# Shaping an antibody against an Fe-S oxidoreductase

The target, an Fe-S oxidoreductase from Actinomycetes: MSDERPLFSALRAAARSSWQSTVVTALALLYARMLGAKPRFEGRTRLFIASGMRGGFARAGTTVGGVFLTGKDPSARLIRHESVHADQWARYGFTFPVRYWIEELRNPRGKNRFEIEAGLEDGGYVG

The starting antibody Fv: VH: QVQLVQSGAEVKKPGSSVKVSCKASGGDLNKSAFNWVRQAPGQGLEWMGGILPVNGRANYAQKFQGRVTITADKSTSTAYMELSSLRSEDTAVYYCARVEAPDYYDKDFKHVWGQGTTVTVSS VL: QSVLTQPPSASGTPGQRVTISCSGSSSDFEKYGYNWYQQLPGTAPKLLIYDDDERPSGVPDRFSGSKSGTSASLAISGLQSEDEADYYCAATNYIRKVLVFGGGIKLTVL

The site combines helical residues around R77–H81 and R113–G123 with loops carrying R44, G110 and the tail, G124–G127. Target residues have no prefix, while H: and L: mark the antibody's heavy and light chains, each numbered sequentially. All structures and binding effects here are computed rather than measured.

Each step makes a few swaps in the template, the best design so far. They carry forward only if predicted binding improves.

## The helix around E117 and the tail

Step 1 makes H:A33V/H:V54T. H:A33 rests against L120 and Y125, and H:V54 against R113 and I116. Predicted binding is weaker. The complex cannot be modelled reliably, so contacts offer no explanation.

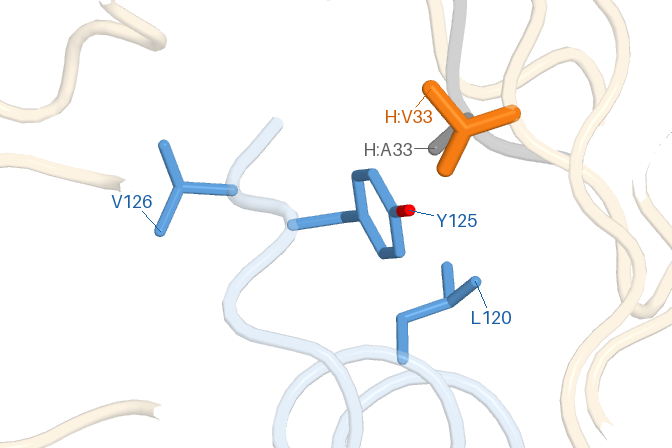
H:A33V near L120, Y125 and V126, with the old side chain gray, the new one orange and the target blue. Here and below, any dashes link polar atoms that lie close in one sampled model; a bond that most other predictions lack is treated as absent in the text.

Step 2, H:N55T/L:K97S, replaces a hydrogen-bond partner of E117 and a lysine that grazes G127. The pair is predicted to diminish binding sharply. No dependable structure emerges, and either swap could be responsible.

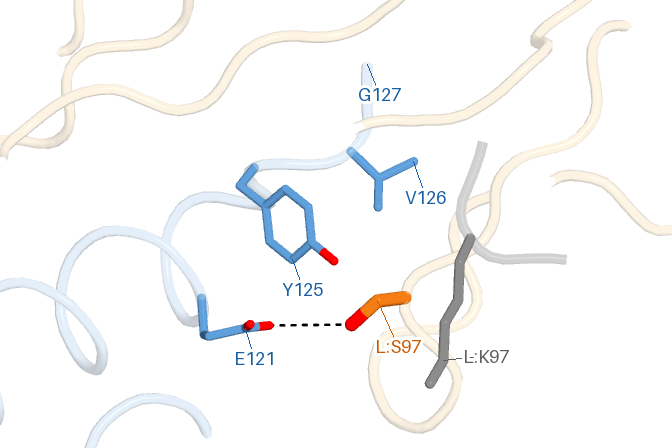
L:K97S beside E121 and Y125–G127.

Step 3 tries H:L52V/H:V99F/L:T92S. H:L52 touches E117, L120 and V126, H:V99 meets Y125, and L:T92 hydrogen-bonds to the G124 backbone. The combination is predicted to be damaging. The antibody's placement is uncertain, leaving the cause open.

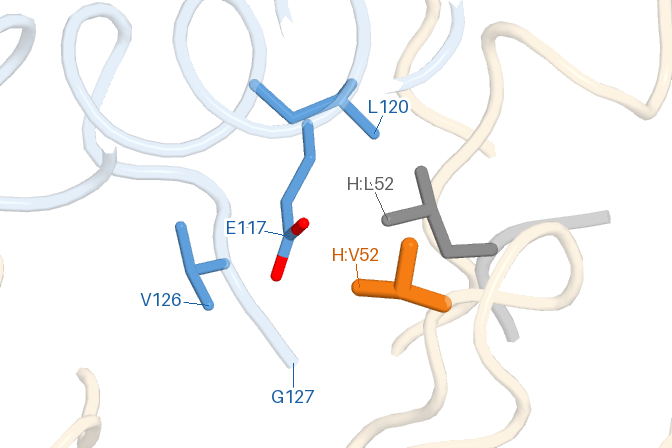
H:L52V with E117, L120 and V126.

In step 4, H:N35R/H:F109N changes a hydrogen-bond partner of the Y125 backbone and a ring that leans on the same tyrosine. The swaps are predicted to be tolerated, and the template stays. H:R35 bonds to the G127 backbone and H:N109 to Y125, perhaps offsetting a lost salt bridge between H:R57 and E121.

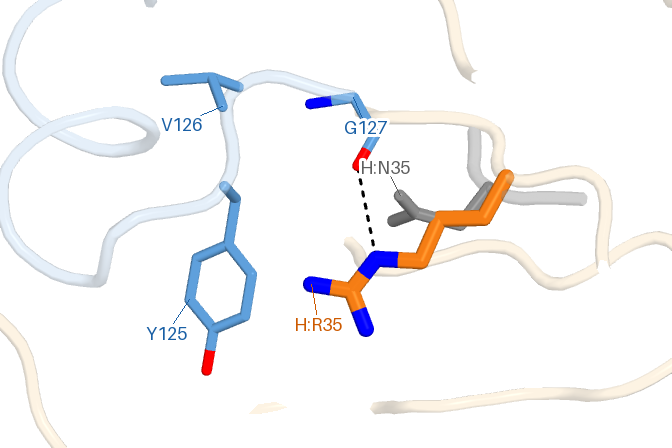
H:N35R alongside Y125, V126 and G127.

Step 5 brings H:N55F/H:P102R. H:N55, in CDR-H2, hydrogen-bonds to E117, while H:P102, in CDR-H3, has no stable contact. Predicted binding is stronger, and this becomes the template.

The antibody shifts, with H:F55 lying against R113, F114 and E117, and H:R102 against R77 despite their like charges. A ring covering this helix face may be worth more than the old hydrogen bond, though the two swaps' effects cannot be separated.

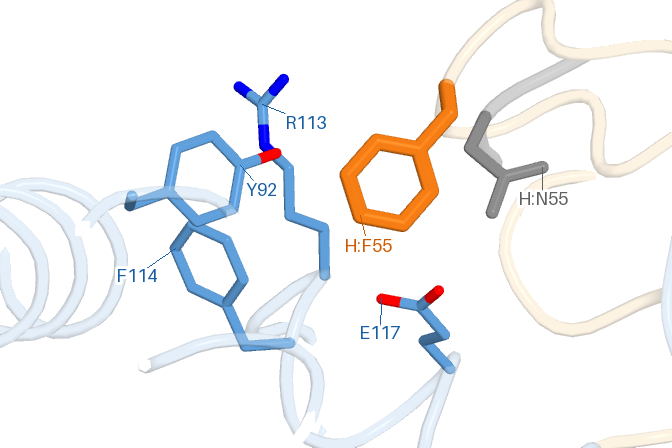
H:N55F among R113, F114 and E117.

Step 6 is H:N35I/H:A101N. H:N35 now only brushes Y125 and V126, and H:A101 sits on I116 and L120. Predicted binding hardly moves, so neither swap is kept. H:I35 settles against Y125 while H:N101 retains only L120, plausibly an even trade.

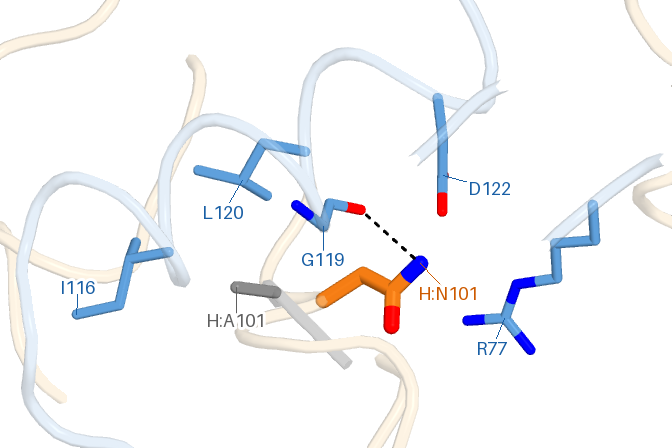
H:A101N near I116, G119 and L120.

## CDR-L3 at the tail, CDR-H3 around R77

Step 7 combines H:Y104P/L:Y94F/L:L99R. H:Y104 touches L78 and bonds to R77 through its backbone, L:Y94 skims R44, and L:L99 has no lasting partner. The set is predicted to boost binding and is carried forward.

H:P104 keeps the old contacts and adds H81, L:F94 meets R46, and L:R99 touches Y125 and bonds to the G124 backbone. Proline may stiffen the loop while the long arginine helps secure the tail.

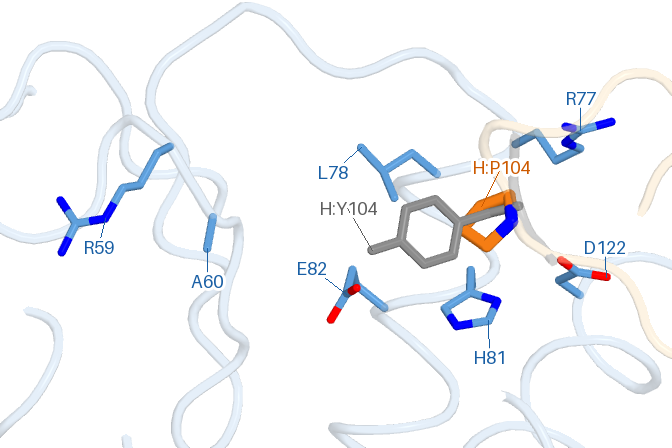
H:Y104P with R77, L78 and H81.

Step 8 puts acids into CDR-L3 with L:T92E/L:K97E. L:T92 bonds to the G124 backbone, and L:K97 now forms a salt bridge with E121. Predicted binding is far weaker. The antibody moves, both interactions vanish, and L:E92 lands near E121, where repulsion probably compounds the loss.

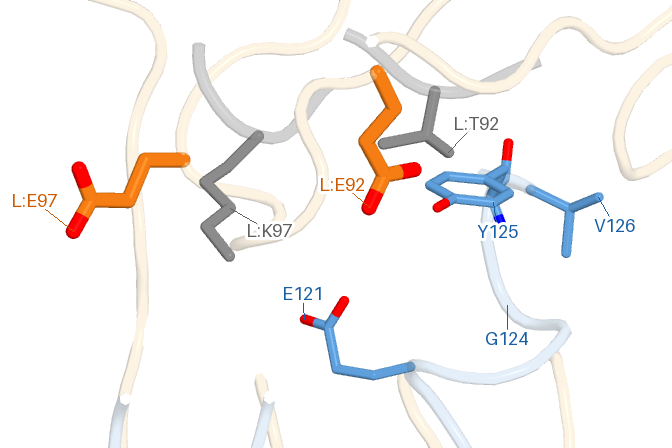
L:T92E/L:K97E near E121, G124 and Y125.

Step 9 makes H:R57H/H:P104L/H:K107W. H:R57 forms a salt bridge with E117, H:P104 engages R77, L78 and H81, and H:K107 just reaches R77. The trio is predicted to be severely damaging. H:H57 loses the bridge, H:L104 keeps only H81, and H:W107 stays peripheral. Either the missing charge pair or the loosened loop could explain the drop.

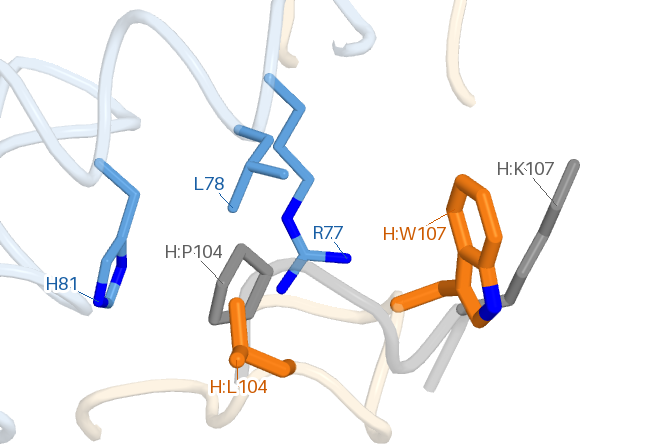
H:P104L/H:K107W beside R77, L78 and H81.

Step 10 tries H:D28S/H:R102H/L:V98G. H:D28 and L:V98 lightly touch K111 and V126, respectively. H:R102 lies against R77, pairs with D122 and shares a backbone hydrogen bond with G119. These swaps are predicted to diminish binding.

H:H102 retains G119 and bonds to R77 but lacks the D122 salt bridge. That may matter, as may the hydrogen bonds lost from H:N59 to G127 and from H:D103 to R77.

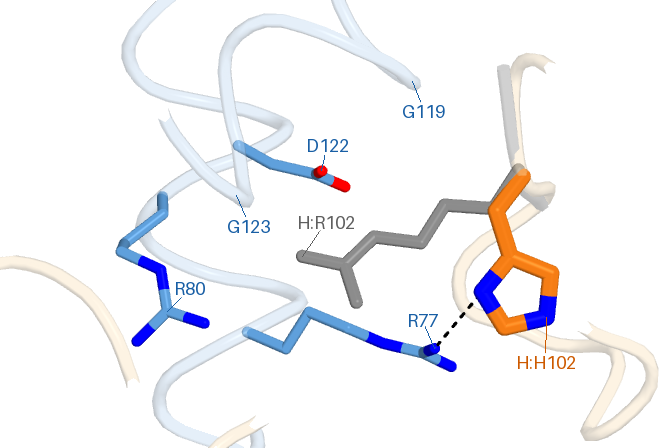
H:R102H among R77, G119 and D122.

Step 11, H:A101V/H:P104I, enlarges the alanine on I116 and L120 and replaces the proline beside L78 and H81. Predicted binding is essentially unchanged, and the template stands. H:V101 adds G119 and H:I104 preserves the backbone bond to R77, but H:R102 lets go of G119 and D122. The changes may cancel, and proline appears replaceable here.

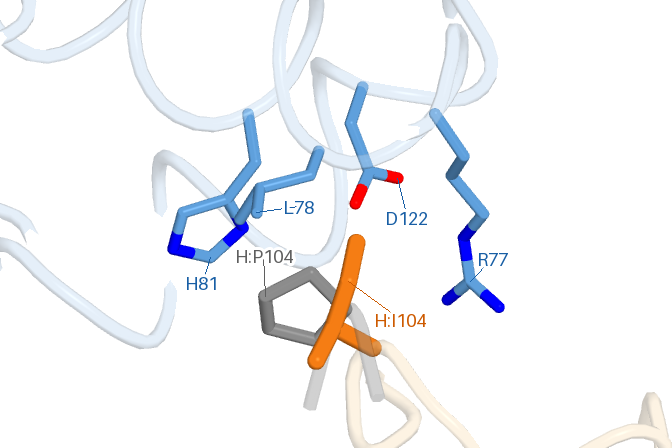
H:P104I next to R77, L78 and H81.

Step 12 introduces H:V99I/H:Y105P, where the valine contacts L120 and Y125 and the tyrosine rests on L78. The result is weaker predicted binding. H:I99 loses L120, H:P105 disengages, and the backbones of H:D103 and H:P104 release R77. A second consecutive proline may distort the loop, or isoleucine may fit poorly.

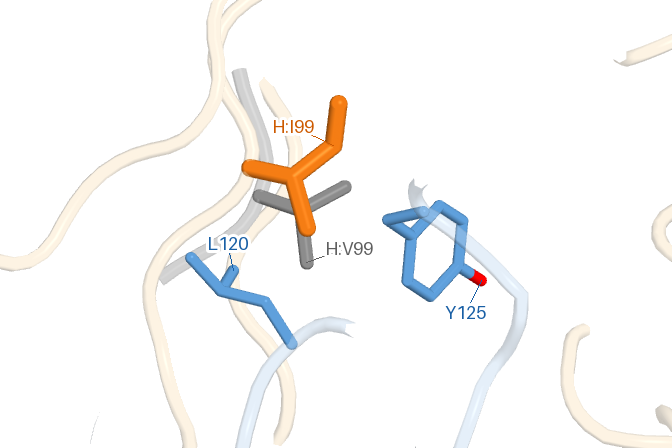
H:V99I with L120 and Y125.

## The G110 loop and the surrounding helices

Step 13 makes H:A58T/H:D103Y. H:A58 grazes G127, and H:D103 bonds to R77 through its backbone. The pair is predicted to be advantageous and joins the template. H:Y103 lies against G110 and hydrogen-bonds to its backbone, while H:T58 has no consistent partner. Tyrosine's reach is the likelier explanation, although it is not tested alone.

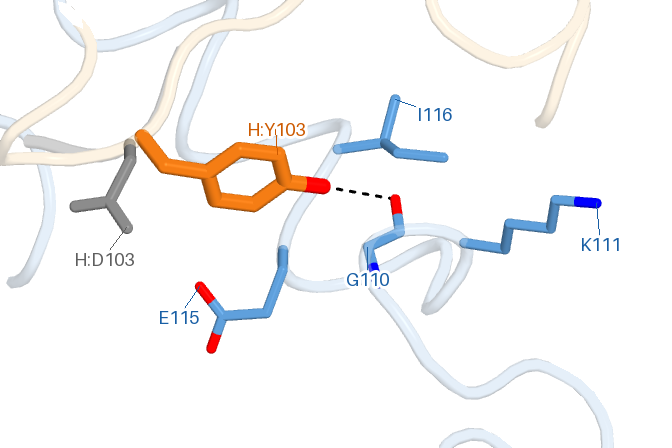
H:D103Y near G110, K111 and E115.

Step 14 combines H:K31R/H:A33L/H:Y105D. H:K31 touches K111 and I116, H:A33 meets L120, and H:Y105 has by now slipped off the target. Predicted binding is stronger, and all three swaps are kept.

H:R31 bonds to the G110 backbone, H:L33 spans L120 and Y125–G127, and H:D105 only brushes R77. Leucine takes over surface from H:L52, and may reach the tail better than the shorter valine of step 1, though neither is tried alone.

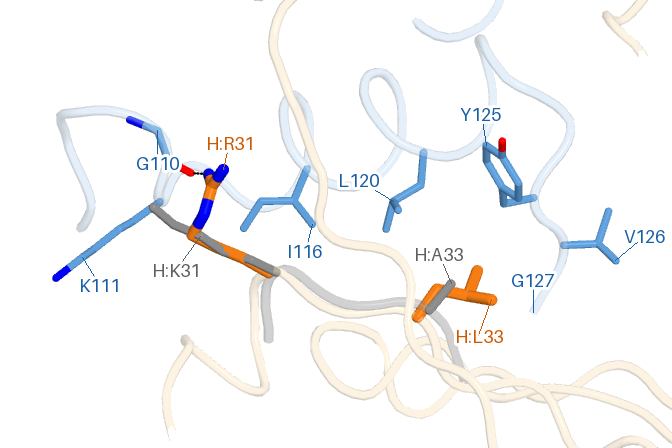
H:K31R/H:A33L with G110, I116, L120 and Y125–G127.

Step 15 is H:F55E/H:R102D/L:K31Q. H:F55 covers R113, F114 and E117, H:R102 leans on R77, and L:K31 touches R44 and T45 while its backbone bonds to R80. The set is predicted to diminish binding greatly.

H:E55 gains a salt bridge with R113 but loses F114 and sits near the negative E117. H:D102 leaves R77, and L:Q31 drops the R80 bond. Matching nearby arginines with acids seems a poor substitute for close packing.

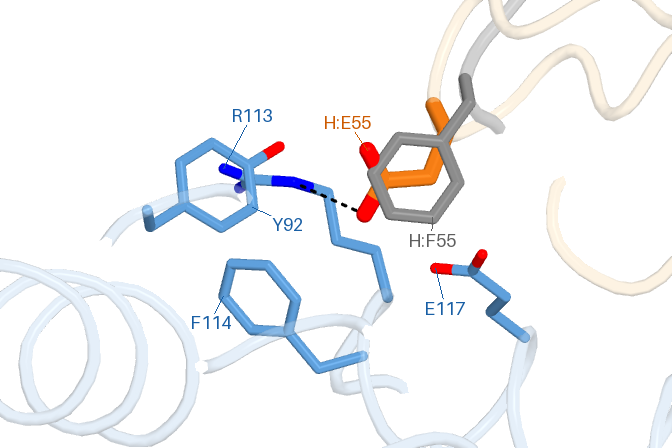
H:F55E beside R113, F114 and E117.

Step 16 alters CDR-L1 with L:S27T/L:Y32W. L:S27 skims R44, and L:Y32 lies across R80 and D122–G124. The swaps are predicted to be tolerated without benefit, so the template stays. L:W32 bonds to the E121 backbone but gives up R80 and D122, apparently a balanced exchange.

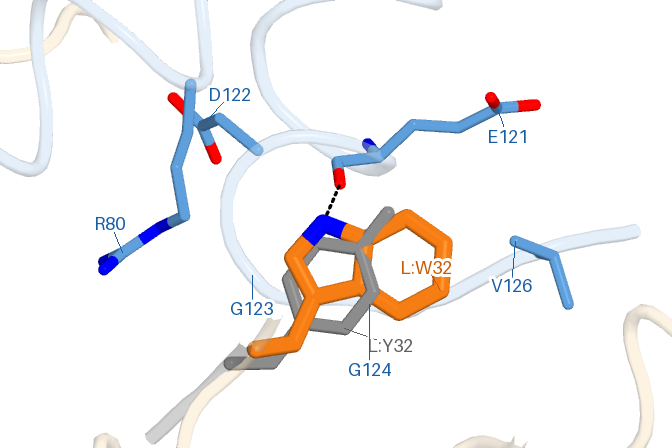
L:Y32W near R80 and E121–G124.

## The whole interface

The best design is the template from step 14, which also carries the swaps of steps 5, 7 and 13. Its predicted binding is far stronger than the starting antibody's, and its interface is modelled with confidence.

Its sequence: VH: QVQLVQSGAEVKKPGSSVKVSCKASGGDLNRSLFNWVRQAPGQGLEWMGGILPVFGRTNYAQKFQGRVTITADKSTSTAYMELSSLRSEDTAVYYCARVEARYPDDKDFKHVWGQGTTVTVSS VL: QSVLTQPPSASGTPGQRVTISCSGSSSDFEKYGYNWYQQLPGTAPKLLIYDDDERPSGVPDRFSGSKSGTSASLAISGLQSEDEADYYCAATNFIRKVRVFGGGIKLTVL

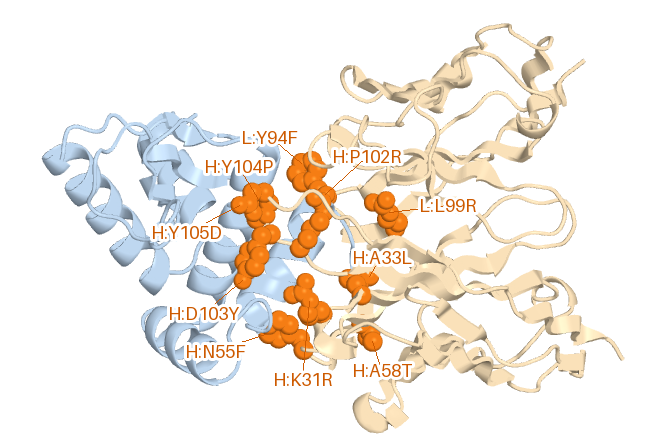
The final complex, with the target pale blue, the antibody pale orange and changed side chains as orange spheres.

Because swaps always come in groups, the preferences at single positions are inferences. The predictions favor hydrophobic cover from R113 to the tail: an aromatic ring at H:55, leucine at H:33, and valine rather than something larger at H:99. They also favor side chains that can hydrogen-bond to the target's backbone, such as H:R31 at G110 and L:T92 at G124, with H:Y103 and L:R99 packing nearby.

In CDR-H3, the favored designs keep arginine at H:102 and a backbone positioned to hold R77, which either proline or isoleucine at H:104 allows. H:35, H:101, H:109 and L:32 appear more forgiving.

The predictions argue against acids at H:55, H:102, L:92 and L:97, against proline at H:105, and against removing the positive charges of H:R57 and L:K97 near E117 and E121.